How can a small protein hold on to a surface that mixes exposed aromatic and aliphatic side chains with polar loops? This site on aspartate-ammonia lyase poses that problem: covering its greasy patches releases water, but any polar group covered along with them needs a new hydrogen-bond partner.

Target sequence: MNNTYNLTGNAGEYFVCSELSKLNILPLLTPKNNPLFDIIATNHDGSKHVAIQVKTMGLKNEQGWKLSTGITTRKNNPNLFLALVNLKVNAPNEFYIYQYDDFVNRVNEVYISYIEKPHSRTKEPKKDVKFRWFNFSDFNEDDKSRKNDWSLIINNLI

Starting design, a 64-residue minibinder: MSEYQKKLLETLKIMEILSEQGLEFFKKHPNFKFGGYTSEEFIKAIKKQLEAVRELKKEVEEAS

Modelled complex:
Amino acid sequence: MNNTYNLTGNAGEYFVCSELSKLNILPLLTPKNNPLFDIIATNHDGSKHVAIQVKTMGLKNEQGWKLSTGITTRKNNPNLFLALVNLKVNAPNEFYIYQYDDFVNRVNEVYISYIEKPHSRTKEPKKDVKFRWFNFSDFNEDDKSRKNDWSLIINNLI
Amino acid sequence: MSEYQKKLLETLKIMEILSEQGLEFFKKHPNFKFGGYTSEEFIKAIKKQLEAVRELKKEVEEAS
């Protein structure tokens, strides 16, 4: 299987769908081209539904998620969620679930802390960059507590 | 087959089932709209998804 690892970026969405299915939730992948979310999750009669954006770490990356600057902008939609996916080779996959705007706040907090500290050796100001990282080293206790906790999504579909 | 490939294969089998459930959902709800998509747009996307899932499942099975 020479190219299976090249499909890991798409695999995160499949793994999220699999977890939702185990929770008796019907996941519907959106058509490609949707810049806002990857999955619509619904109860089975369609009376309640949420949207989920998925961000997946590659199998070779152990540090965290590299994100576009689009993640710095709140969407003001309480039914939009974000799932961070850490794909594991020899262990269960890890998922961290956020309300989208809460995650925007966390990423912005991490970036502000980074940009406000000068380079430790040169004392020069740090330059603005056109991406964001959210690494395991940035996790606070609330971030850690979100591991494999789907309750935010479940509670919106009951 | 690696542990990752085993997990992926299990998930792809689930994705086939979910794709069929999605098609049945939209047959029962032809006027459903969500996220700026119509039922027809979802049906087309699910059919493409099912083809991709079946192809990838075959590739993973043949690598073992």

The binder meets the target with two helices and the loop between them. All structures and binding outcomes here come from computed models of the pair, not from measurements. Each mutant is made from the running best, initially the starting design, and compared with it.

## Mutant 1: positions 14 and 45

What happens on changing binder Ile14 to Ser in helix 1 and Ala45 to Met in helix 2?

Prediction: Predicted affinity falls sharply. Ile14 originally rests against target Ser18, and Ala45 against target Pro31, but the mutant cannot be placed reliably on the target. Lost nonpolar surface at 14 or crowding at 45 could be responsible, and this pair cannot separate them.

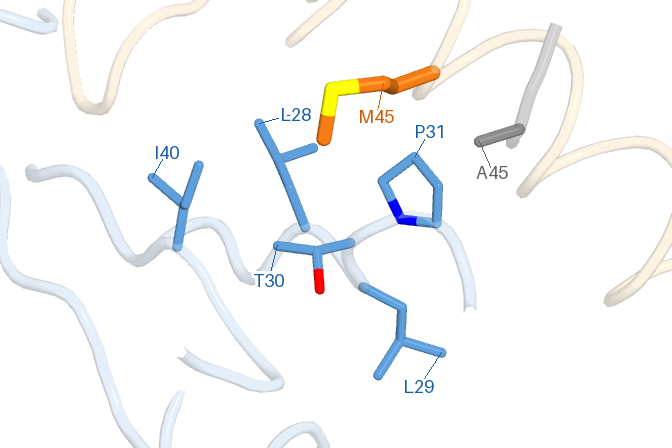
Ala45 to Met, with the old side chain in gray, the new one in orange, and target Leu28, Leu29, Thr30, Pro31 and Ile40 in blue. Dashes in these pictures mark polar contacts in a single prediction; some don't hold up in repeat predictions, and the text doesn't count them.

## Mutant 2: position 20

How does the binder respond to Glu20 to Leu in helix 1?

Prediction: The predicted effect is negative. Neither side chain stays in touch with the target, so contacts do not explain it. Replacing a charge with an exposed greasy group may suit the binder itself less well.

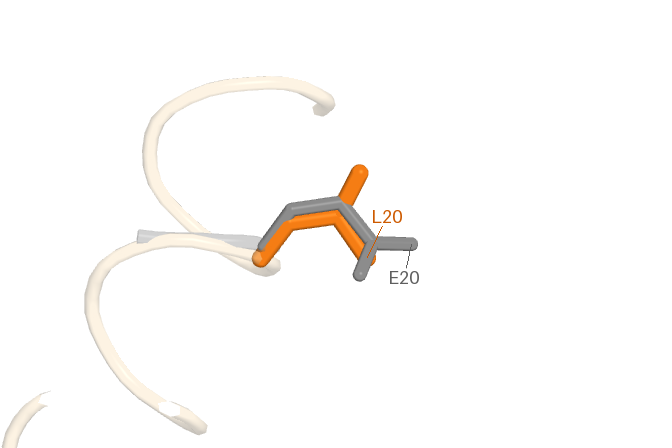
Glu20 to Leu, with no target residue near enough to draw.

## Mutant 3: position 5

What does Gln5 to Glu do, early in binder helix 1?

Prediction: The change is predicted to be tolerated, without benefit. Gln5 has no lasting partner, whereas Glu5 hydrogen-bonds to target Tyr5. That bond may merely replace one with water. The starting design remains the running best.

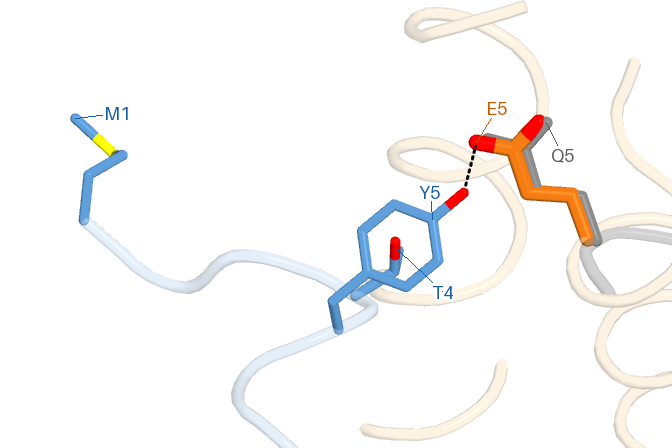
Gln5 to Glu beside target Met1, Thr4 and Tyr5.

## Mutant 4: position 12

What comes of exchanging isomers, Leu12 to Ile, in binder helix 1?

Prediction: Predicted affinity decreases greatly. Leu12 lies against target Tyr14, a contact Ile12 fails to maintain, although binder Met15 gains target Leu29. Isoleucine branches closer to the backbone, which probably puts its bulk in a poor place to meet the ring.

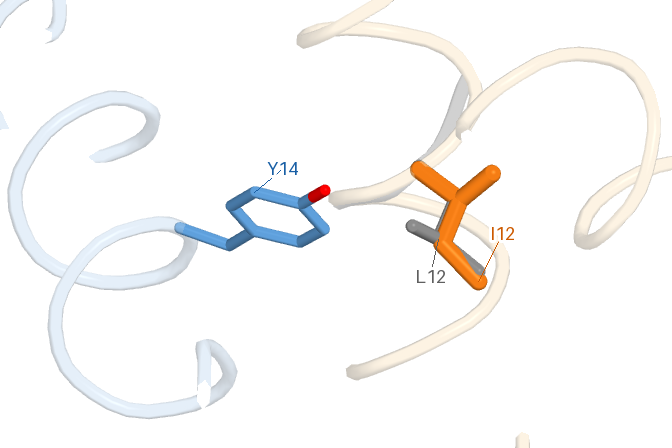
Leu12 to Ile beside target Tyr14.

## Mutant 5: positions 34 and 42

How does the binder fare with Phe34 to Tyr in the loop and Phe42 to His in helix 2?

Prediction: The pair is predicted to be very damaging. Position 34 keeps target Ile40 and trades target His49 for Leu28 and Thr42, while position 42 keeps target Leu28 but loses Ile40. Binder Leu18 also leaves target Cys17 and Ser21, and binder Phe25 leaves target Leu26. More polar rings may suit this largely hydrophobic strand surface poorly, though neither change can be blamed alone.

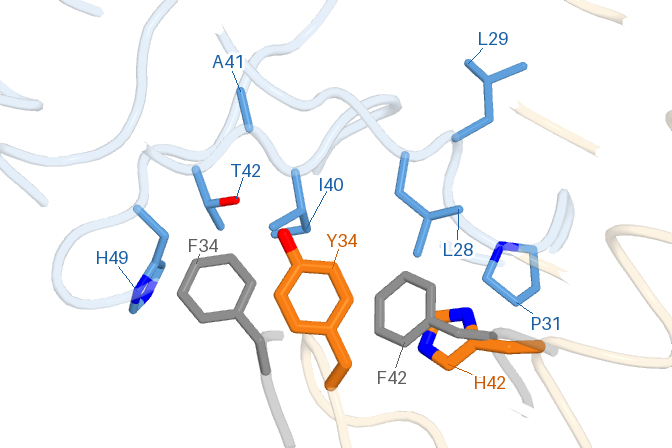
Phe34 to Tyr and Phe42 to His, with target residues including Leu28, Ile40, Thr42 and His49.

## Mutant 6: positions 34 and 56

What follows from Phe34 to Leu in the binder's loop, together with Leu56 to Phe in helix 2?

Prediction: Predicted affinity is about the same, and neither change is kept. Leu34 retains target Ile40 and His49 and adds Thr42, while Phe56 retains target Leu7 and adds Tyr14. Other contacts come and go, with binder Phe25 losing target Leu26 and Gly46, so gains and losses may cancel.

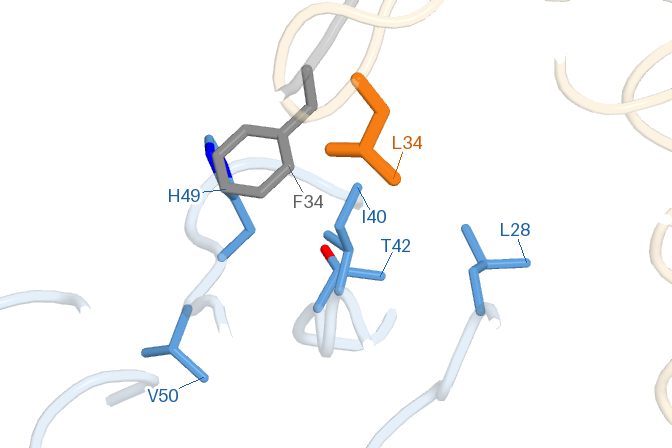
Phe34 to Leu among target Leu28, Ile40, Thr42, His49 and Val50.

## Mutant 7: positions 7 and 45

What is the effect of binder Lys7 to Arg in helix 1 with Ala45 to Gly in helix 2?

Prediction: Predicted affinity rises, and this mutant becomes the running best. Like lysine, Arg7 lies against target Phe15 and hydrogen-bonds to target Asn93 and the backbone of Lys88 and Ala91. It also reaches target Pro92. Gly45 only grazes target Pro31, which alanine contacts more fully, and binder Tyr37 gains a hydrogen bond to the backbone of target Lys32. Arginine's flat, donor-rich tip may fit the target loop better, or glycine may let neighboring residues settle. The credit belongs to the pair.

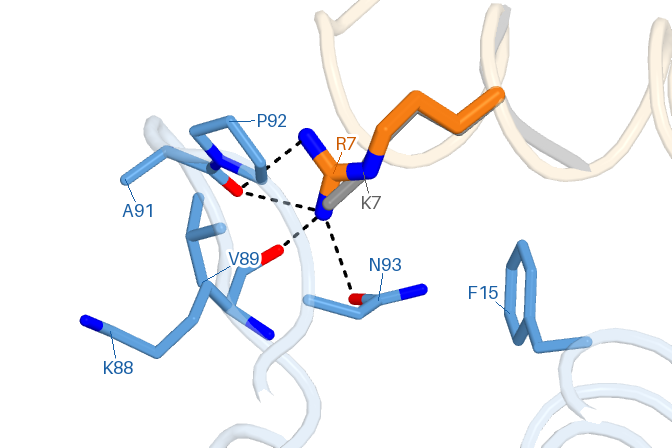
Lys7 to Arg with target Phe15, Lys88, Val89, Ala91, Pro92 and Asn93.

## Mutant 8: position 4

How does Tyr4 to Asn play out near the start of binder helix 1?

Prediction: The predicted effect is strongly negative. In the running best, Tyr4 touches target Phe15 and Leu59, hydrogen-bonds to the backbone of target Leu7, and bonds backbone to backbone with target Val89. Asn4 merely rests against that valine, and binder Arg7 and Tyr37 lose their bonds to target Asn93 and Lys32, respectively. The large ring probably anchors this end of the helix.

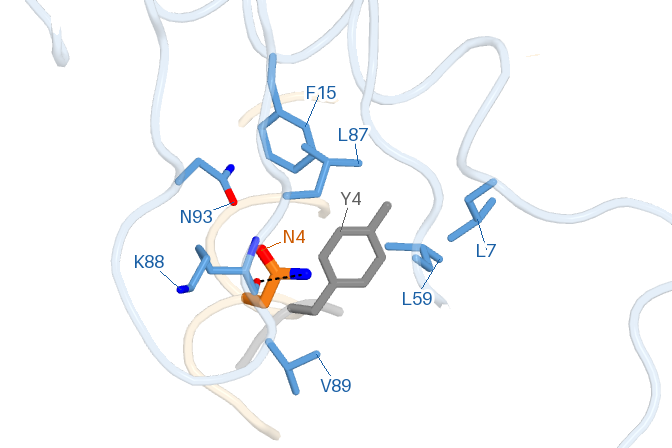
Tyr4 to Asn, with target residues including Leu7, Phe15, Leu59 and Val89.

## Mutant 9: position 41

What results from Glu41 to Phe in binder helix 2?

Prediction: There is a large fall in predicted affinity. Phe41 sits against target Pro31, which glutamate only brushes. Despite some new contacts elsewhere, binder Tyr37 loses target Thr30, Pro31 and its bond to the Lys32 backbone. The added ring appears to displace one that already serves this target loop.

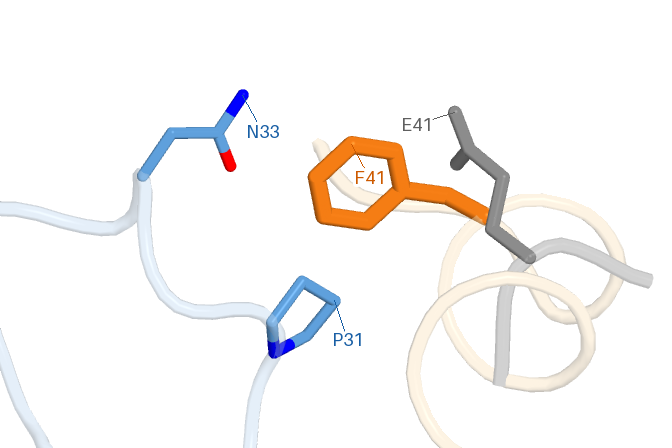
Glu41 to Phe near target Pro31 and Asn33.

## Mutant 10: position 14

Where does Ile14 to Val, in helix 1, leave the binder?

Prediction: Predicted affinity holds roughly steady, so Ile14 stays. Both side chains contact target Ser18, suggesting that valine's shorter branched shape supplies enough nonpolar surface.

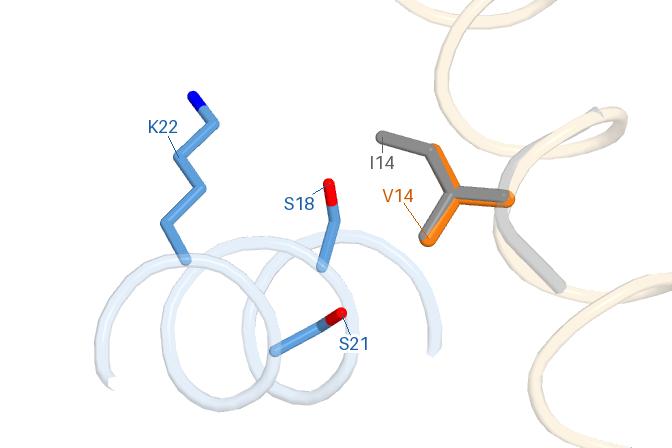
Ile14 to Val near target Ser18, Ser21 and Lys22.

## Mutant 11: positions 32 and 42

What happens with Phe32 to Leu in the binder's loop and Phe42 to Ala in helix 2?

Prediction: Together they are predicted to be severely damaging. Position 32 loses target His49. Phe42 covers target Pro31 and Ile40 in the running best, whereas Ala42 just skims target Leu28. Binder Phe34 and Ile46 gain contact with that leucine, apparently without making up for the missing bulk.

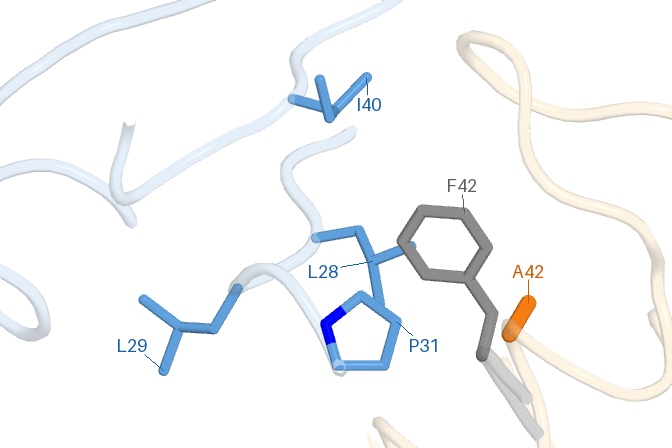
Phe42 to Ala opposite target Leu28, Leu29, Pro31 and Ile40.

## Mutant 12: position 7

How does the binder respond to Arg7 to Leu in helix 1?

Prediction: Predicted affinity decreases steeply, and no trustworthy bound arrangement emerges. Leucine's side chain cannot donate the hydrogen bonds that arginine makes to target Lys88, Ala91 and Asn93. Lysine makes them too, so their loss is a likely cause.

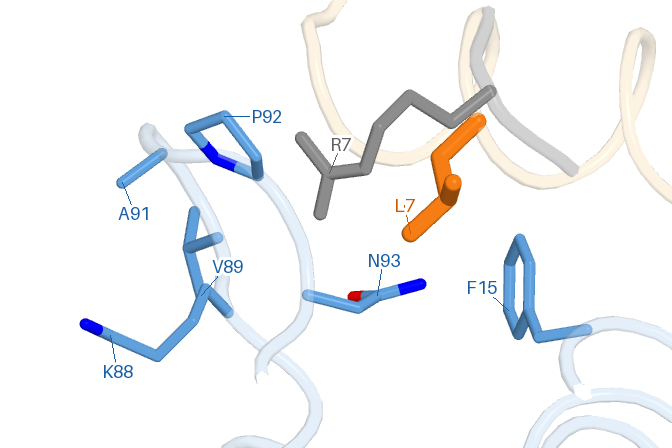
Arg7 to Leu, laid onto the earlier design's pose, with target residues including Phe15, Lys88, Ala91 and Asn93.

## Mutant 13: position 32

What does Phe32 to Leu in the binder's loop do alone?

Prediction: The change is predicted to be advantageous, and joins Arg7 and Gly45 in the running best. Leu32 gives up target His49 and only brushes target Gly46, while binder Phe34 gains target Leu28 and Thr42, and binder Tyr4 gains target Tyr5. A smaller neighbor may let Phe34 settle onto the strands, outweighing the lost contacts of binder Tyr37 with target Lys32 and binder Phe42 with target Ile40. This also points to Phe42 to Ala as the harmful change in mutant 11.

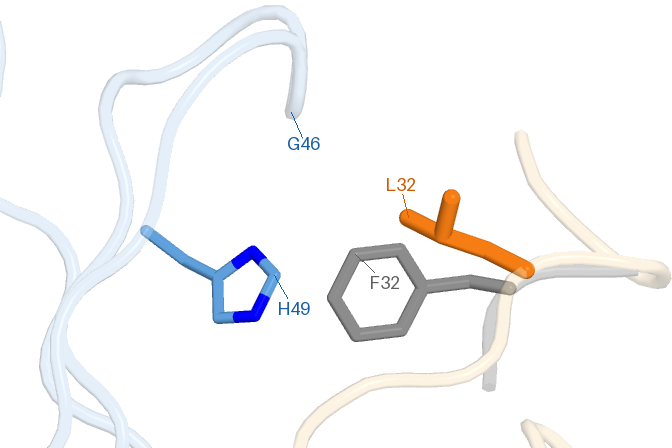
Phe32 to Leu beside target Gly46 and His49.

## Mutant 14: position 8

What comes of Leu8 to Tyr in binder helix 1?

Prediction: The predicted effect is neutral, and Leu8 stays. Tyrosine keeps leucine's contact with target Phe15 and extends to target Ala11, while binder Arg7 loses target Pro92. There seems to be room for a ring, but little reward.

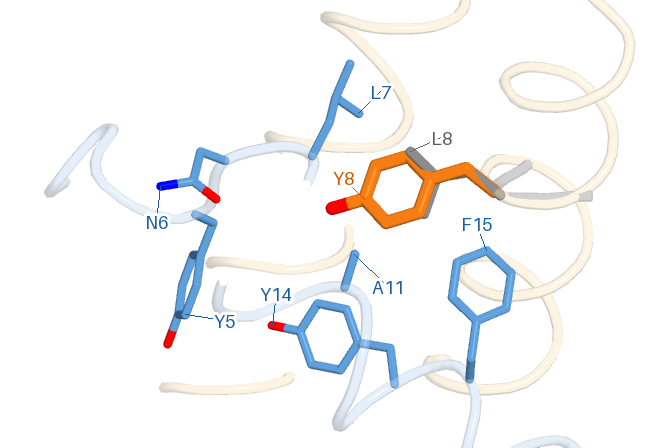
Leu8 to Tyr, with target residues including Tyr5, Ala11, Tyr14 and Phe15.

## Mutant 15: positions 49 and 52

How do Gln49 to His and Ala52 to Glu fare together in binder helix 2?

Prediction: Predicted affinity scarcely moves, and neither is carried forward. Binder His49 keeps glutamine's contact with target Leu29 and adds a hydrogen bond to the backbone of target Thr30. Glu52, like alanine, only grazes target Tyr14, and also skims target Asn10. The cost of stripping water from polar groups may offset the new bond.

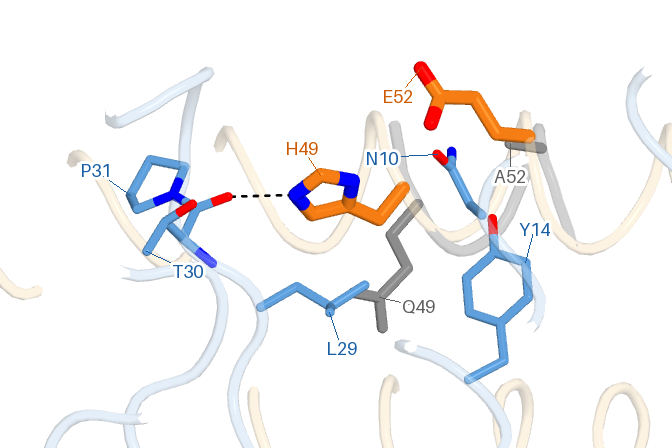
Gln49 to His and Ala52 to Glu, with target Asn10, Tyr14, Leu29, Thr30 and Pro31.

## Mutant 16: positions 8 and 49

What if the binder combines Leu8 to Tyr in helix 1 with Gln49 to His in helix 2?

Prediction: The combination is predicted to be tolerated, but does not replace the running best. Tyr8 adds target Tyr5 and Ala11 to its Phe15 contact, and binder His49 again bonds to target Thr30. Binder Arg7 again loses target Pro92, which may balance the gains.

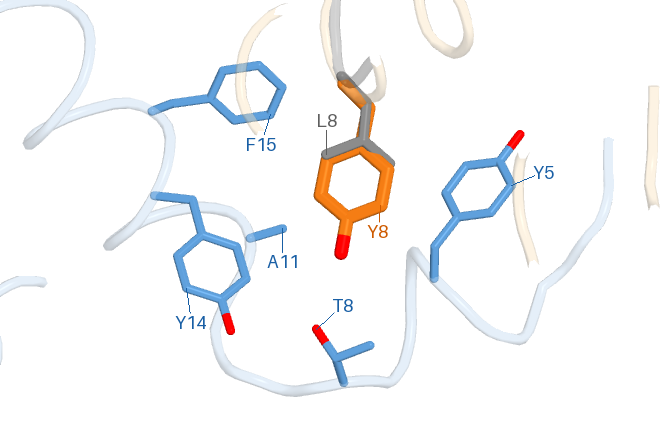
Leu8 to Tyr among target Tyr5, Thr8, Ala11, Tyr14 and Phe15.

## Mutant 17: position 49

What is the effect of Gln49 to His by itself in binder helix 2?

Prediction: Predicted affinity is essentially unchanged, so Gln49 stays. The contact with target Leu29 persists and the bond to the target Thr30 backbone reappears. In every mutant carrying this histidine, the extra bond brings no clear computed advantage.

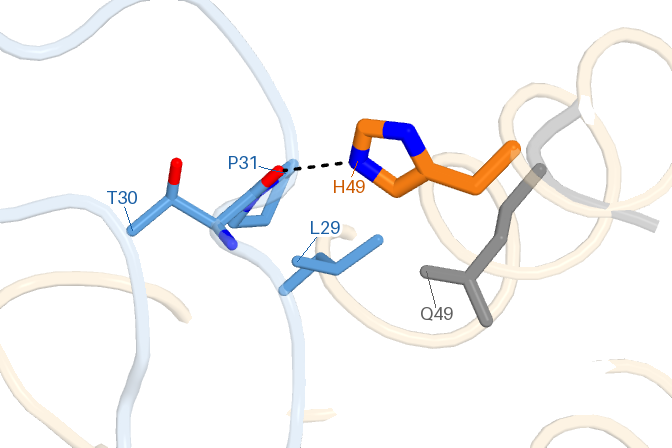
Gln49 to His beside target Leu29, Thr30 and Pro31.

## What does this target want from a binder?

The overall best is mutant 13, which carries Lys7 to Arg, Phe32 to Leu and Ala45 to Gly. Its predicted affinity increases over the start, and its interface is modelled with confidence.

Its sequence: MSEYQKRLLETLKIMEILSEQGLEFFKKHPNLKFGGYTSEEFIKGIKKQLEAVRELKKEVEEAS

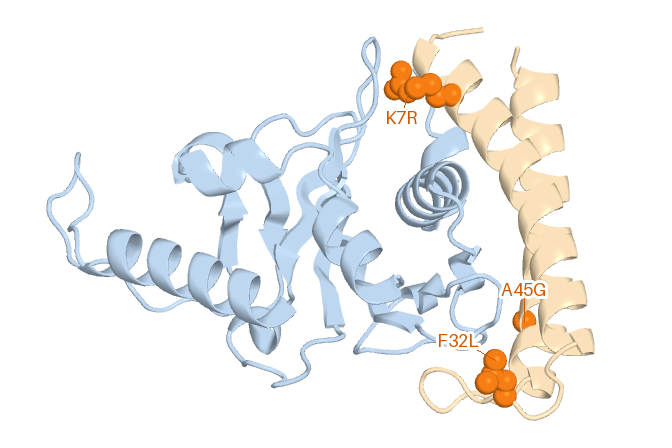
The whole final complex, with the target in pale blue, the binder in pale orange, and side chains that differ from the start as orange spheres.

At the start of binder helix 1, the predictions favor a large aromatic residue at 4, against target Phe15 and Leu59, and a long, positively charged hydrogen-bond donor at 7, facing the target loop from Lys88 to Asn93. Further along, they favor leucine at 12 against target Tyr14, and accept leucine or tyrosine at 8 and isoleucine or valine at 14. Binder Thr11, Met15 and Leu18 also line this target helix, though no mutant tests them.

Around target Leu28, Pro31 and Ile40, the predictions favor a hydrophobic cluster from the binder: phenylalanine at 42, a nonpolar residue at 34, and leucine rather than phenylalanine at 32. They also appear to favor leaving binder Tyr37 room against target Pro31. In the best design, binder position 45 is small and Glu41 forms a salt bridge with target Lys32.

The predictions argue against replacing the binder's rings at 4 and 42 with small side chains, removing the donor at 7, putting isoleucine at 12, making 34 and 42 more polar together, or swapping the glutamates at 20 or 41 for greasy residues. An added contact alone is no assurance of higher predicted affinity, especially when it disturbs a neighbor's fit.